Side-chain replacements in a minibinder against a fumarylacetoacetate hydrolase family protein

The starting design was a 92-residue helical minibinder that sat with its first helix, third helix and C-terminal loop against a fumarylacetoacetate hydrolase family protein from Mycobacteriales.

Target: MDHPLNPRTVWGTAGNYPTPEQSSAPPRPQLFIKNSNSVIGDGEPLRLSGSTARRVVCEGELAVVIGRECRRLASLDEAREAIAGYTVANDVTARDLQAVDGHWARAKGLDGFCPLGADLITPRNAPAWRDAVIRTTIDGRLVQETPVAKAYVGPEALIMWASAHFTLHPGDVFLVGTPDYLLPHREDAAVLRPGNTVQIRIEGIGTITTPVV

Starting binder: GLSDDDKKIAKAAKAFVDRFLVDTIDADEEEWKELLDALEDVIEALEKVDPPKAKSWRKLAKYFKAFFDFRFGGDEEAPEIIFGMALADFDV

Predicted complex (target, then binder):
């Protein structure tokens, strides 16, 4: 792996955006780990041809990159100071494997299942989160369109919270969660197949493009 | 503009809100009630030294109460939320 960020740990966040069809309140956001070997850069292909995964979806997400060692951060300002920057990621997920495995290490950790932008926007230059709209397209068709501000736990609060449990190291990456898919097709429109091109843009942050082969 | 005592009160209030945002992540229903009550006390104290900022914080408290009702009250409708828990959108 020669990704410029070369993350030591890639954390994902589940349940951090509202979904209107849930019949009960979501639980608190929950952390999981993506296999760091799954990371690919902008323009690198996600290879699905010959894969045993039968239903693979894209999940556009803000990514937070840690810039210095930190533990038990005491404020949002300290959390922001510990952040090297923000970028864009795709939390690629094999839904069929996710349903079978009871945990998500395989479903979220297959080769290429973490496209990750290498160009960072510093906290000083970041937009207000209500202006940082996540837009995910597949072959130009929009499948997600939601501002980061819709997240239940924002990026700095997530880092502050995580630092109460773990020592965070430079290069650690936190994916802040993915919004719901647009109506009427929802997730069915987000399924990836060889020949697709996925683009995730977050306004004021960046864009990552992933050809699927 | 603020006196030294008023600056200390404003700093303490912000520190409380930063902790509130984190402490609510793992809080159970009773802990949420206690945190919401504490937030109201902080807002009342802030109102005496910086009424415009306290007004902004009451908007924030209203959203947190809606979150509480959604998470614990059996309410199936998610509140309309425009803050990503980033306090820069409120006058804190």
């Amino acid at each position: 792996m020669d990704h410029p960020l070369n993350p030591r740990t890639v954390w994902g966040t589940a349940g951090n955006y509202p979904t209107p069809e849930q019949s009960s309140a979501p639980p608190r956001p929950q952390l999981f780990i993506k296999n760091s070997n799954s990371v690919i850069g902008d323009g690198e292909p996600l290879r699905l041809s010959g894969s045993t995964a039968r239903r693979v979806v894209c999940e556009g997400e803000l990514a937070v990159v840690i810039g210095r060692e930190c533990r038990r951060l005491a404020s949002l300002d300290e959390a922001r100071e510990a952040i090297a920057g923000y970028t864009v990621a795709n939390d690629v997920t094999a839904r069929d494997l996710q349903a079978v495995d009871g945990h998500w290490a395989r479903a979220k950790g297959l080769d290429g299942f973490c496209p990750l932008g290498a160009d960072l926007i510093t906290p000083r230059n970041a937009p207000a989160w209500r202006d940082a709209v996540i837009r995910t397209t597949i072959d130009g068709r929009l499948v997600q369109e939601t501002p980061v501000a819709k997240a239940y736990v924002g990026p700095e609060a997530l880092i502050m919270w995580a630092s109460a449990h773990f020592t965070l190291h430079p290069g650690d990456v936190f994916l802040v969660g993915t919004p719901d898919y647009l109506l009427p097709h929802r997730e069915d429109a987000a399924v990836l197949r060889p020949g697709n091109t996925v683009q995730i843009r977050i306004e004021g942050i960046g864009t990552i493009t992933t050809p699927v082969v | 503009g603020l006196s030294d005592d008023d600056k200390k009160i404003a700093k303490a209030a912000k520190a409380f809100v930063d902790r509130f945002l984190v402490d609510t992540i793992d809080a159970d229903e009773e802990e949420w009630k206690e945190l919401l009550d504490a937030l109201e006390d902080v807002i009342e104290a802030l109102e005496k030294v910086d009424p415009p900022k306290a007004k902004s914080w009451r908007k924030l408290a209203k959203y947190f109460k809606a979150f509480f009702d959604f998470r614990f009250g059996g309410d199936e409708e998610a509140p309309e939320i425009i803050f990503g828990m980033a306090l820069a959108d409120f006058d804190v």

On the binder's first helix, V22, I25 and D26 gathered around target W161, while D18 hydrogen-bonded to the backbone of target L76. Binder F67 lay against target Y152, and the loop reached target W129, R130 and A149. All structures and binding effects here were computed, not measured. Each design made one replacement in the template, meaning the best binder so far.

I25W enlarged a first-helix isoleucine that rested on target V153 and W161. In silico, affinity declined sharply relative to the template. The variant could not be placed with confidence, so crowding by the bulky indole was only a plausible explanation.

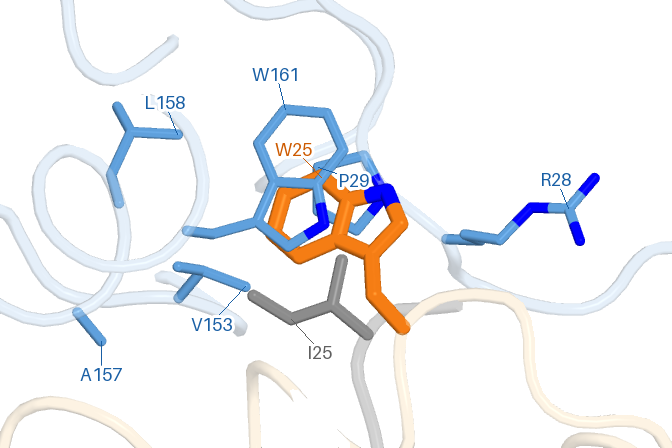
I25W, with the old side chain gray, the new one orange and target residues blue, including P29, V153 and W161. Throughout, dashed lines are the polar contacts of just the one model drawn; a bond that most other predictions lack is treated as absent in the text.

A88S added a hydroxyl to a loop alanine that had no consistent target contact. On this prediction, it would make binding much weaker. No reliable pose emerged, and the contacts did not explain why.

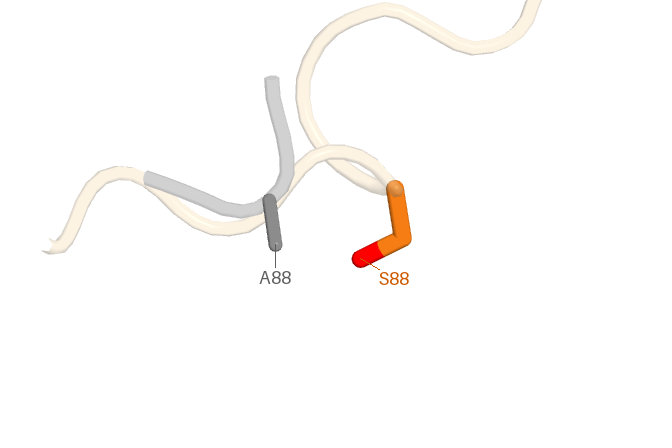
A88S laid onto the template's pose, with no target residue near enough to draw.

E76K reversed the charge of a fourth-helix residue that only grazed target Q22. Carrying it, the binder was essentially unchanged in predicted binding, and the template stayed. The lysine found no steady partner, suggesting that charge mattered little here. Binder L87 also left target L76 without evident cost.

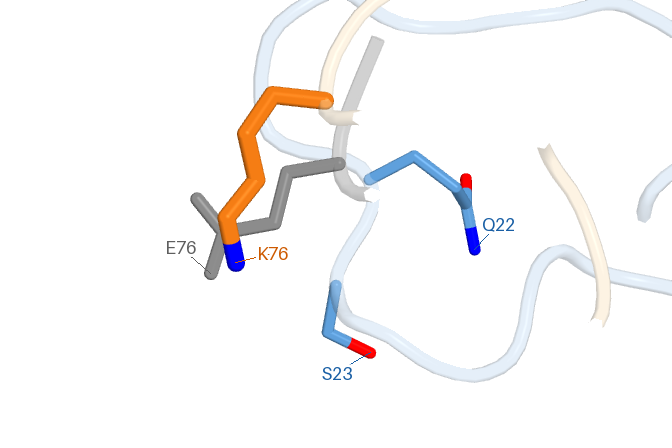
E76K beside target Q22 and S23.

F67R replaced the third-helix ring lying on target Y152. With it, the modelled binder appeared to bind far more tightly, and this became the template. Arginine still leaned on Y152 and also hydrogen-bonded to its backbone, something a phenylalanine side chain cannot do. The pose shifted, bringing binder V22, I82 and F83 against target A157, Y152 and P18 respectively, while binder L87 left target L76. Both the bond and the reseating probably contributed.

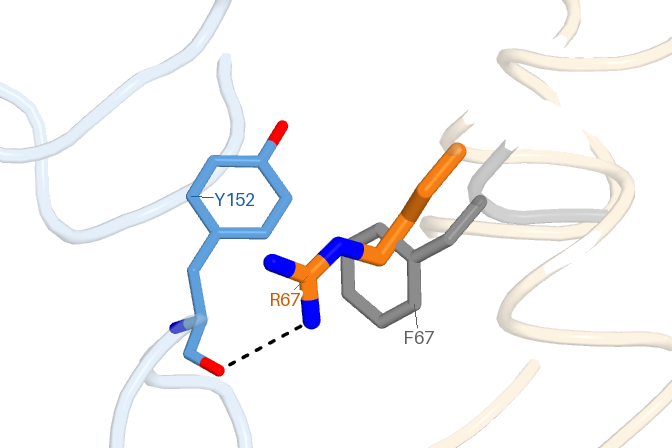
F67R with target Y152.

A86N put an amide in place of a loop methyl group that now touched target A149. Modelled in complex, the variant was seemingly a much weaker binder. Its placement was uncertain, but a larger, polar group may have fitted poorly where the loop ran close to the target.

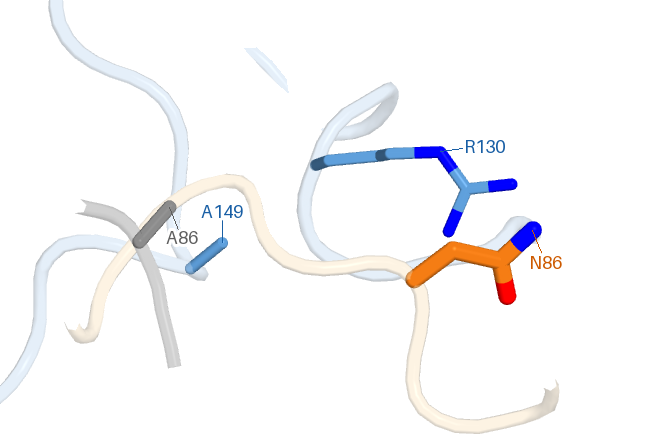
A86N laid onto the template's pose, near target R130 and A149.

R67V shortened the arginine that lay along target Y152 and bonded to its backbone. Computed affinity fell far below the template's, with no dependable pose. Valine has neither the reach nor a side-chain hydrogen-bond donor, which likely accounted for the drop.

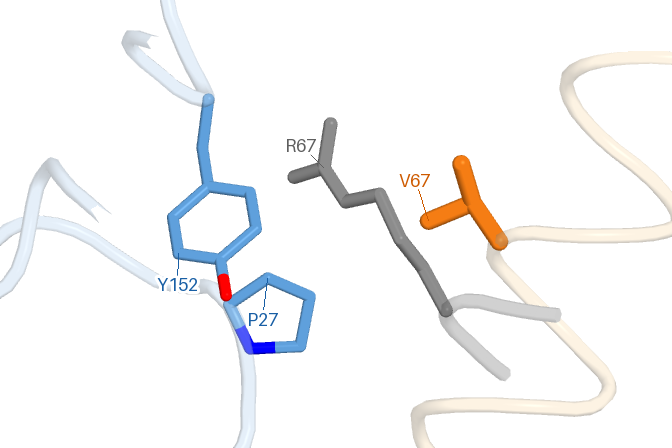
R67V with target P27 and Y152.

R67P exchanged the same partner of target Y152 for proline. The prediction was for much weaker binding. Proline touched target P26 instead, binder F70 traded target Q22 for S24, and binder V22 and R71 lost their packing on target A157 and R28. Besides giving up the hydrogen bond, proline may have strained the helix.

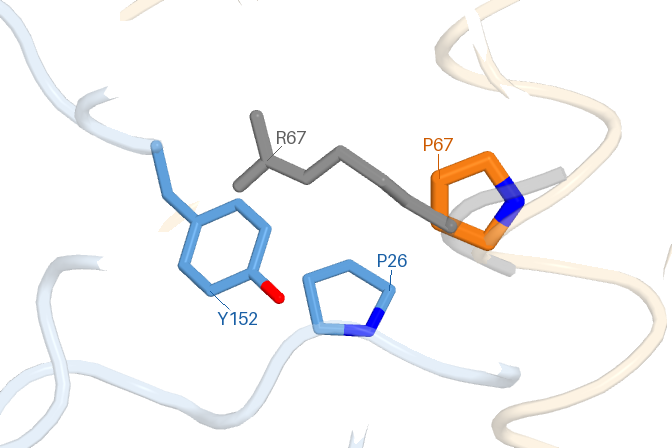
R67P with target P26 and Y152.

F70Y added a hydroxyl to a third-helix ring resting on target Q22 and P27. Predicted binding was about unchanged, so the template kept phenylalanine. Tyrosine settled on target P26, while binder R71 lost that proline and binder I82 lost target Y152. Keeping an aromatic ring was apparently enough.

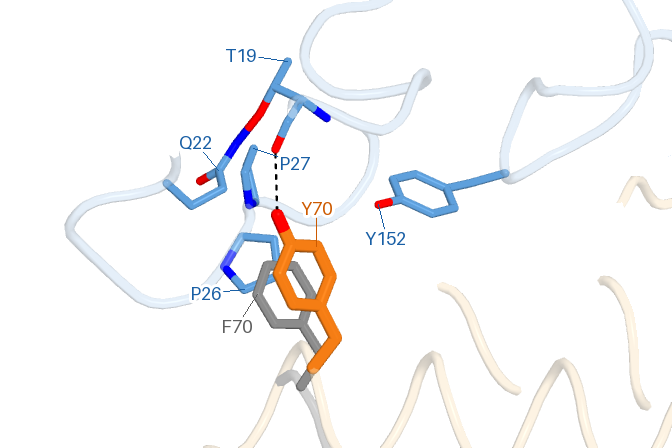
F70Y among target residues including Q22, P26 and P27.

P79K replaced a fourth-helix proline that had no regular contact with the target. With lysine, the binder appeared in the model to bind more tightly, and this became the template, with R67 retained. K79 hydrogen-bonded to the backbone of target P20 and Q22, its long, flexible side chain presumably suiting the carbonyls of that loop. Binder F70 gained target S24, and binder L87 gained packing on target W129 and a backbone hydrogen bond to R130, although binder I82 left target Y152.

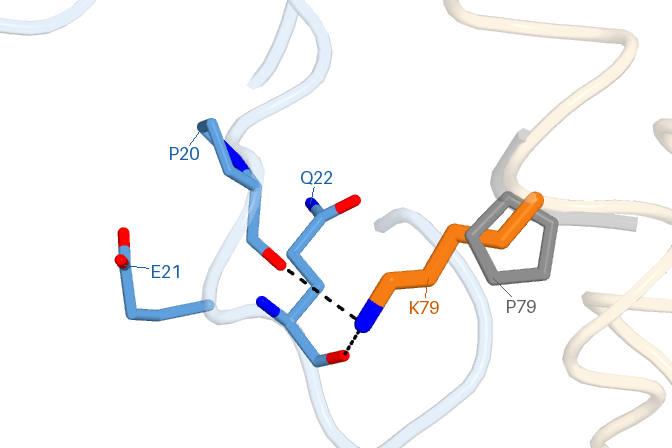
P79K beside target P20, E21 and Q22.

D26I made a hydrophobe of the first-helix aspartate that both touched and hydrogen-bonded to target W161. The modelled variant was seemingly a far weaker binder. Isoleucine kept the packing but not the bond, suggesting that the tryptophan needed a polar partner here. Binder L87 also moved from target W129, R130 and A149 to V153.

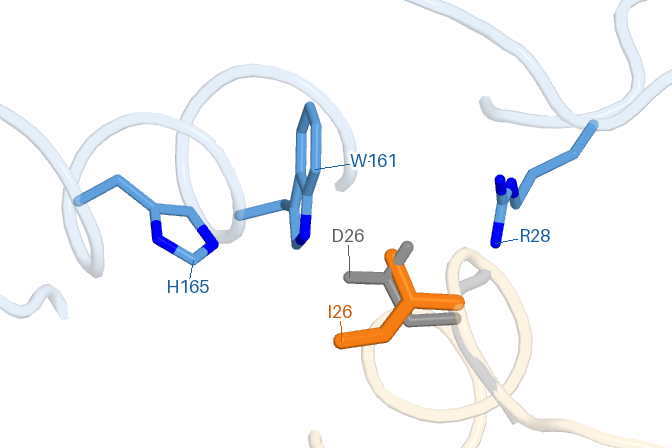
D26I with target R28, W161 and H165.

A88V enlarged the loop alanine, which by now lay against target R130 and bonded to it through its own backbone. In silico, affinity declined. Valine touched target R130 and A149, but the hydrogen bond disappeared, perhaps because the branched side chain held the backbone out of position.

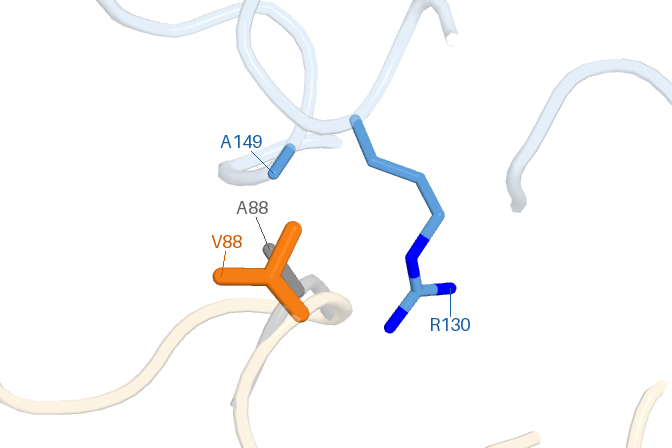
A88V with target R130 and A149.

K79W put an indole in place of the lysine bonded to the backbone of target P20 and Q22. On this prediction, binding would be much weaker. Tryptophan lay across target P18, T19 and P20 without those bonds, while binder F70 lost target S24 and P26, and binder F83 lost target T19. Added bulk seemed a poor substitute for the polar contacts.

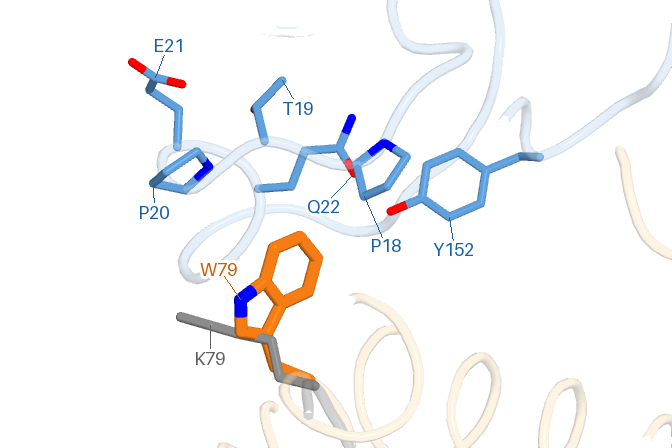
K79W beside target P18 through Q22 and Y152.

F70Q swapped the ring, now spread over target Q22, S24, A25 and P26, for a flexible amide. Carrying it, the binder was greatly impaired in predicted binding. The pose shifted, and glutamine only brushed target E21 and R186. Binder K79 and L87 lost their bonds to target Q22 and R130, and binder A86 left target K150, so the ring had probably helped seat the whole binder.

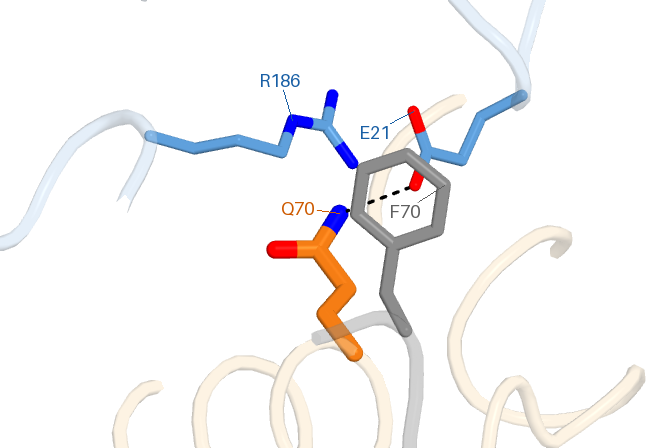
F70Q with the template laid onto the new pose, showing target E21 and R186.

K79H placed a shorter, stiffer residue where lysine reached the backbone of target P20 and Q22. With it, the modelled binder appeared to bind less tightly. Histidine bonded to the backbone of target T19 and touched P20, while binder L87 lost target W129, R130 and A149. Retaining a bond to the loop may explain why it cost less than tryptophan.

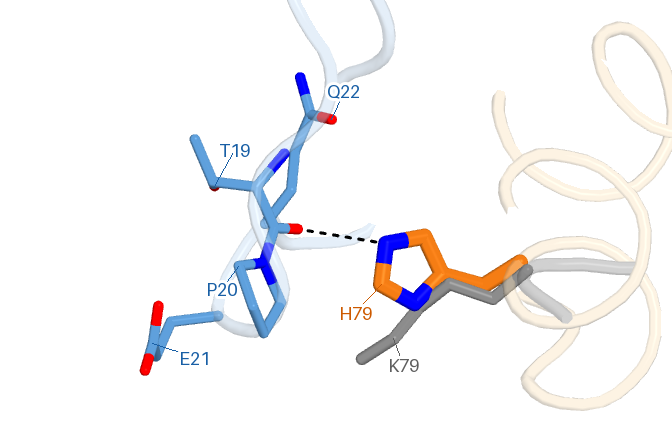
K79H beside target T19, P20, E21 and Q22.

V22L lengthened a first-helix valine nestled among target A157, M160 and W161. Modelled in complex, it was seemingly a much weaker binder. Leucine kept the latter two but lost A157, binder R19 came off target M160, and binder L87 lost its bond to target R130. The longer side chain may have propped the helix away.

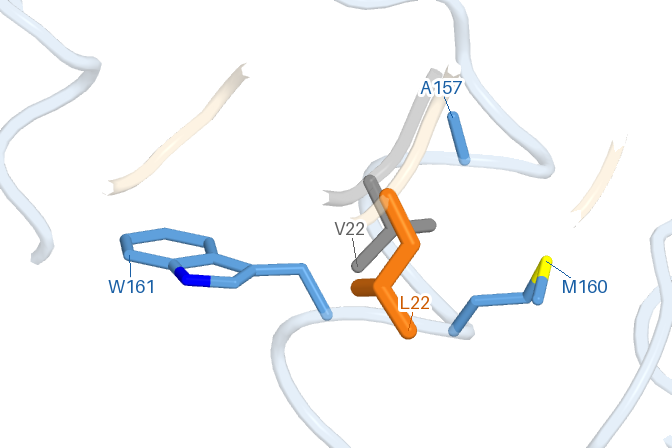
V22L with target A157, M160 and W161.

F70L substituted an aliphatic side chain for the ring covering target Q22, S24, A25 and P26. Computed affinity declined relative to the template. Leucine reached only P26, and binder L87 again lost target W129, R130 and A149. Hydrophobicity alone apparently did only part of the ring's job.

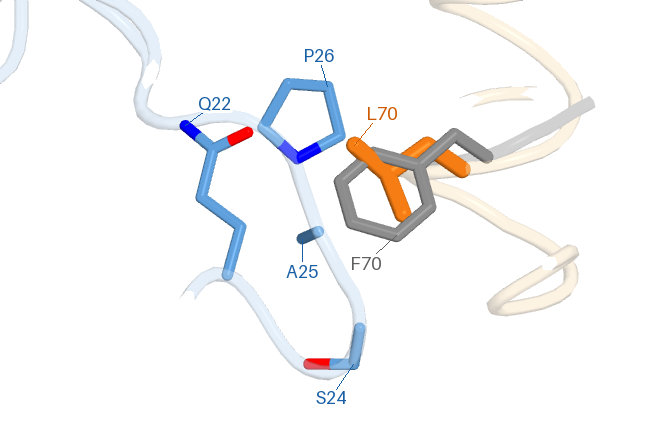
F70L with target Q22, S24, A25 and P26.

The best design overall carried F67R and P79K. It had a confidently modelled interface and was predicted to bind far better than the start.

Final binder: GLSDDDKKIAKAAKAFVDRFLVDTIDADEEEWKELLDALEDVIEALEKVDPPKAKSWRKLAKYFKARFDFRFGGDEEAKEIIFGMALADFDV

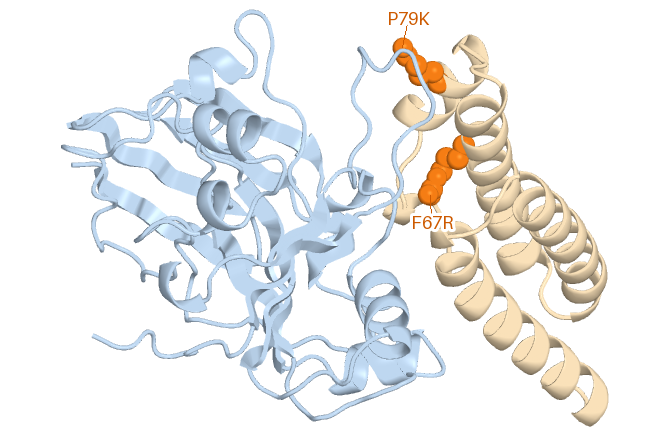
The final complex, with the target pale blue, the binder pale orange and the replaced side chains R67 and K79 as orange spheres.

For this target, the predictions favored long hydrogen-bond donors that could reach loop backbone: arginine at binder position 67 for target Y152, and lysine at 79 for target P20 and Q22. At binder position 70 they favored an aromatic ring near target P26. Around target W161 they preferred the binder's modestly sized V22 and I25, with D26 as a hydrogen-bond acceptor. The binder's loop fared best with alanine at 86 and 88, probably letting its backbone approach target R130, A149 and K150. They argued against enlarging those snug positions, removing the polar groups at 26, 67 or 79, or giving up the ring at 70, and extra packing did not make up for a lost hydrogen bond.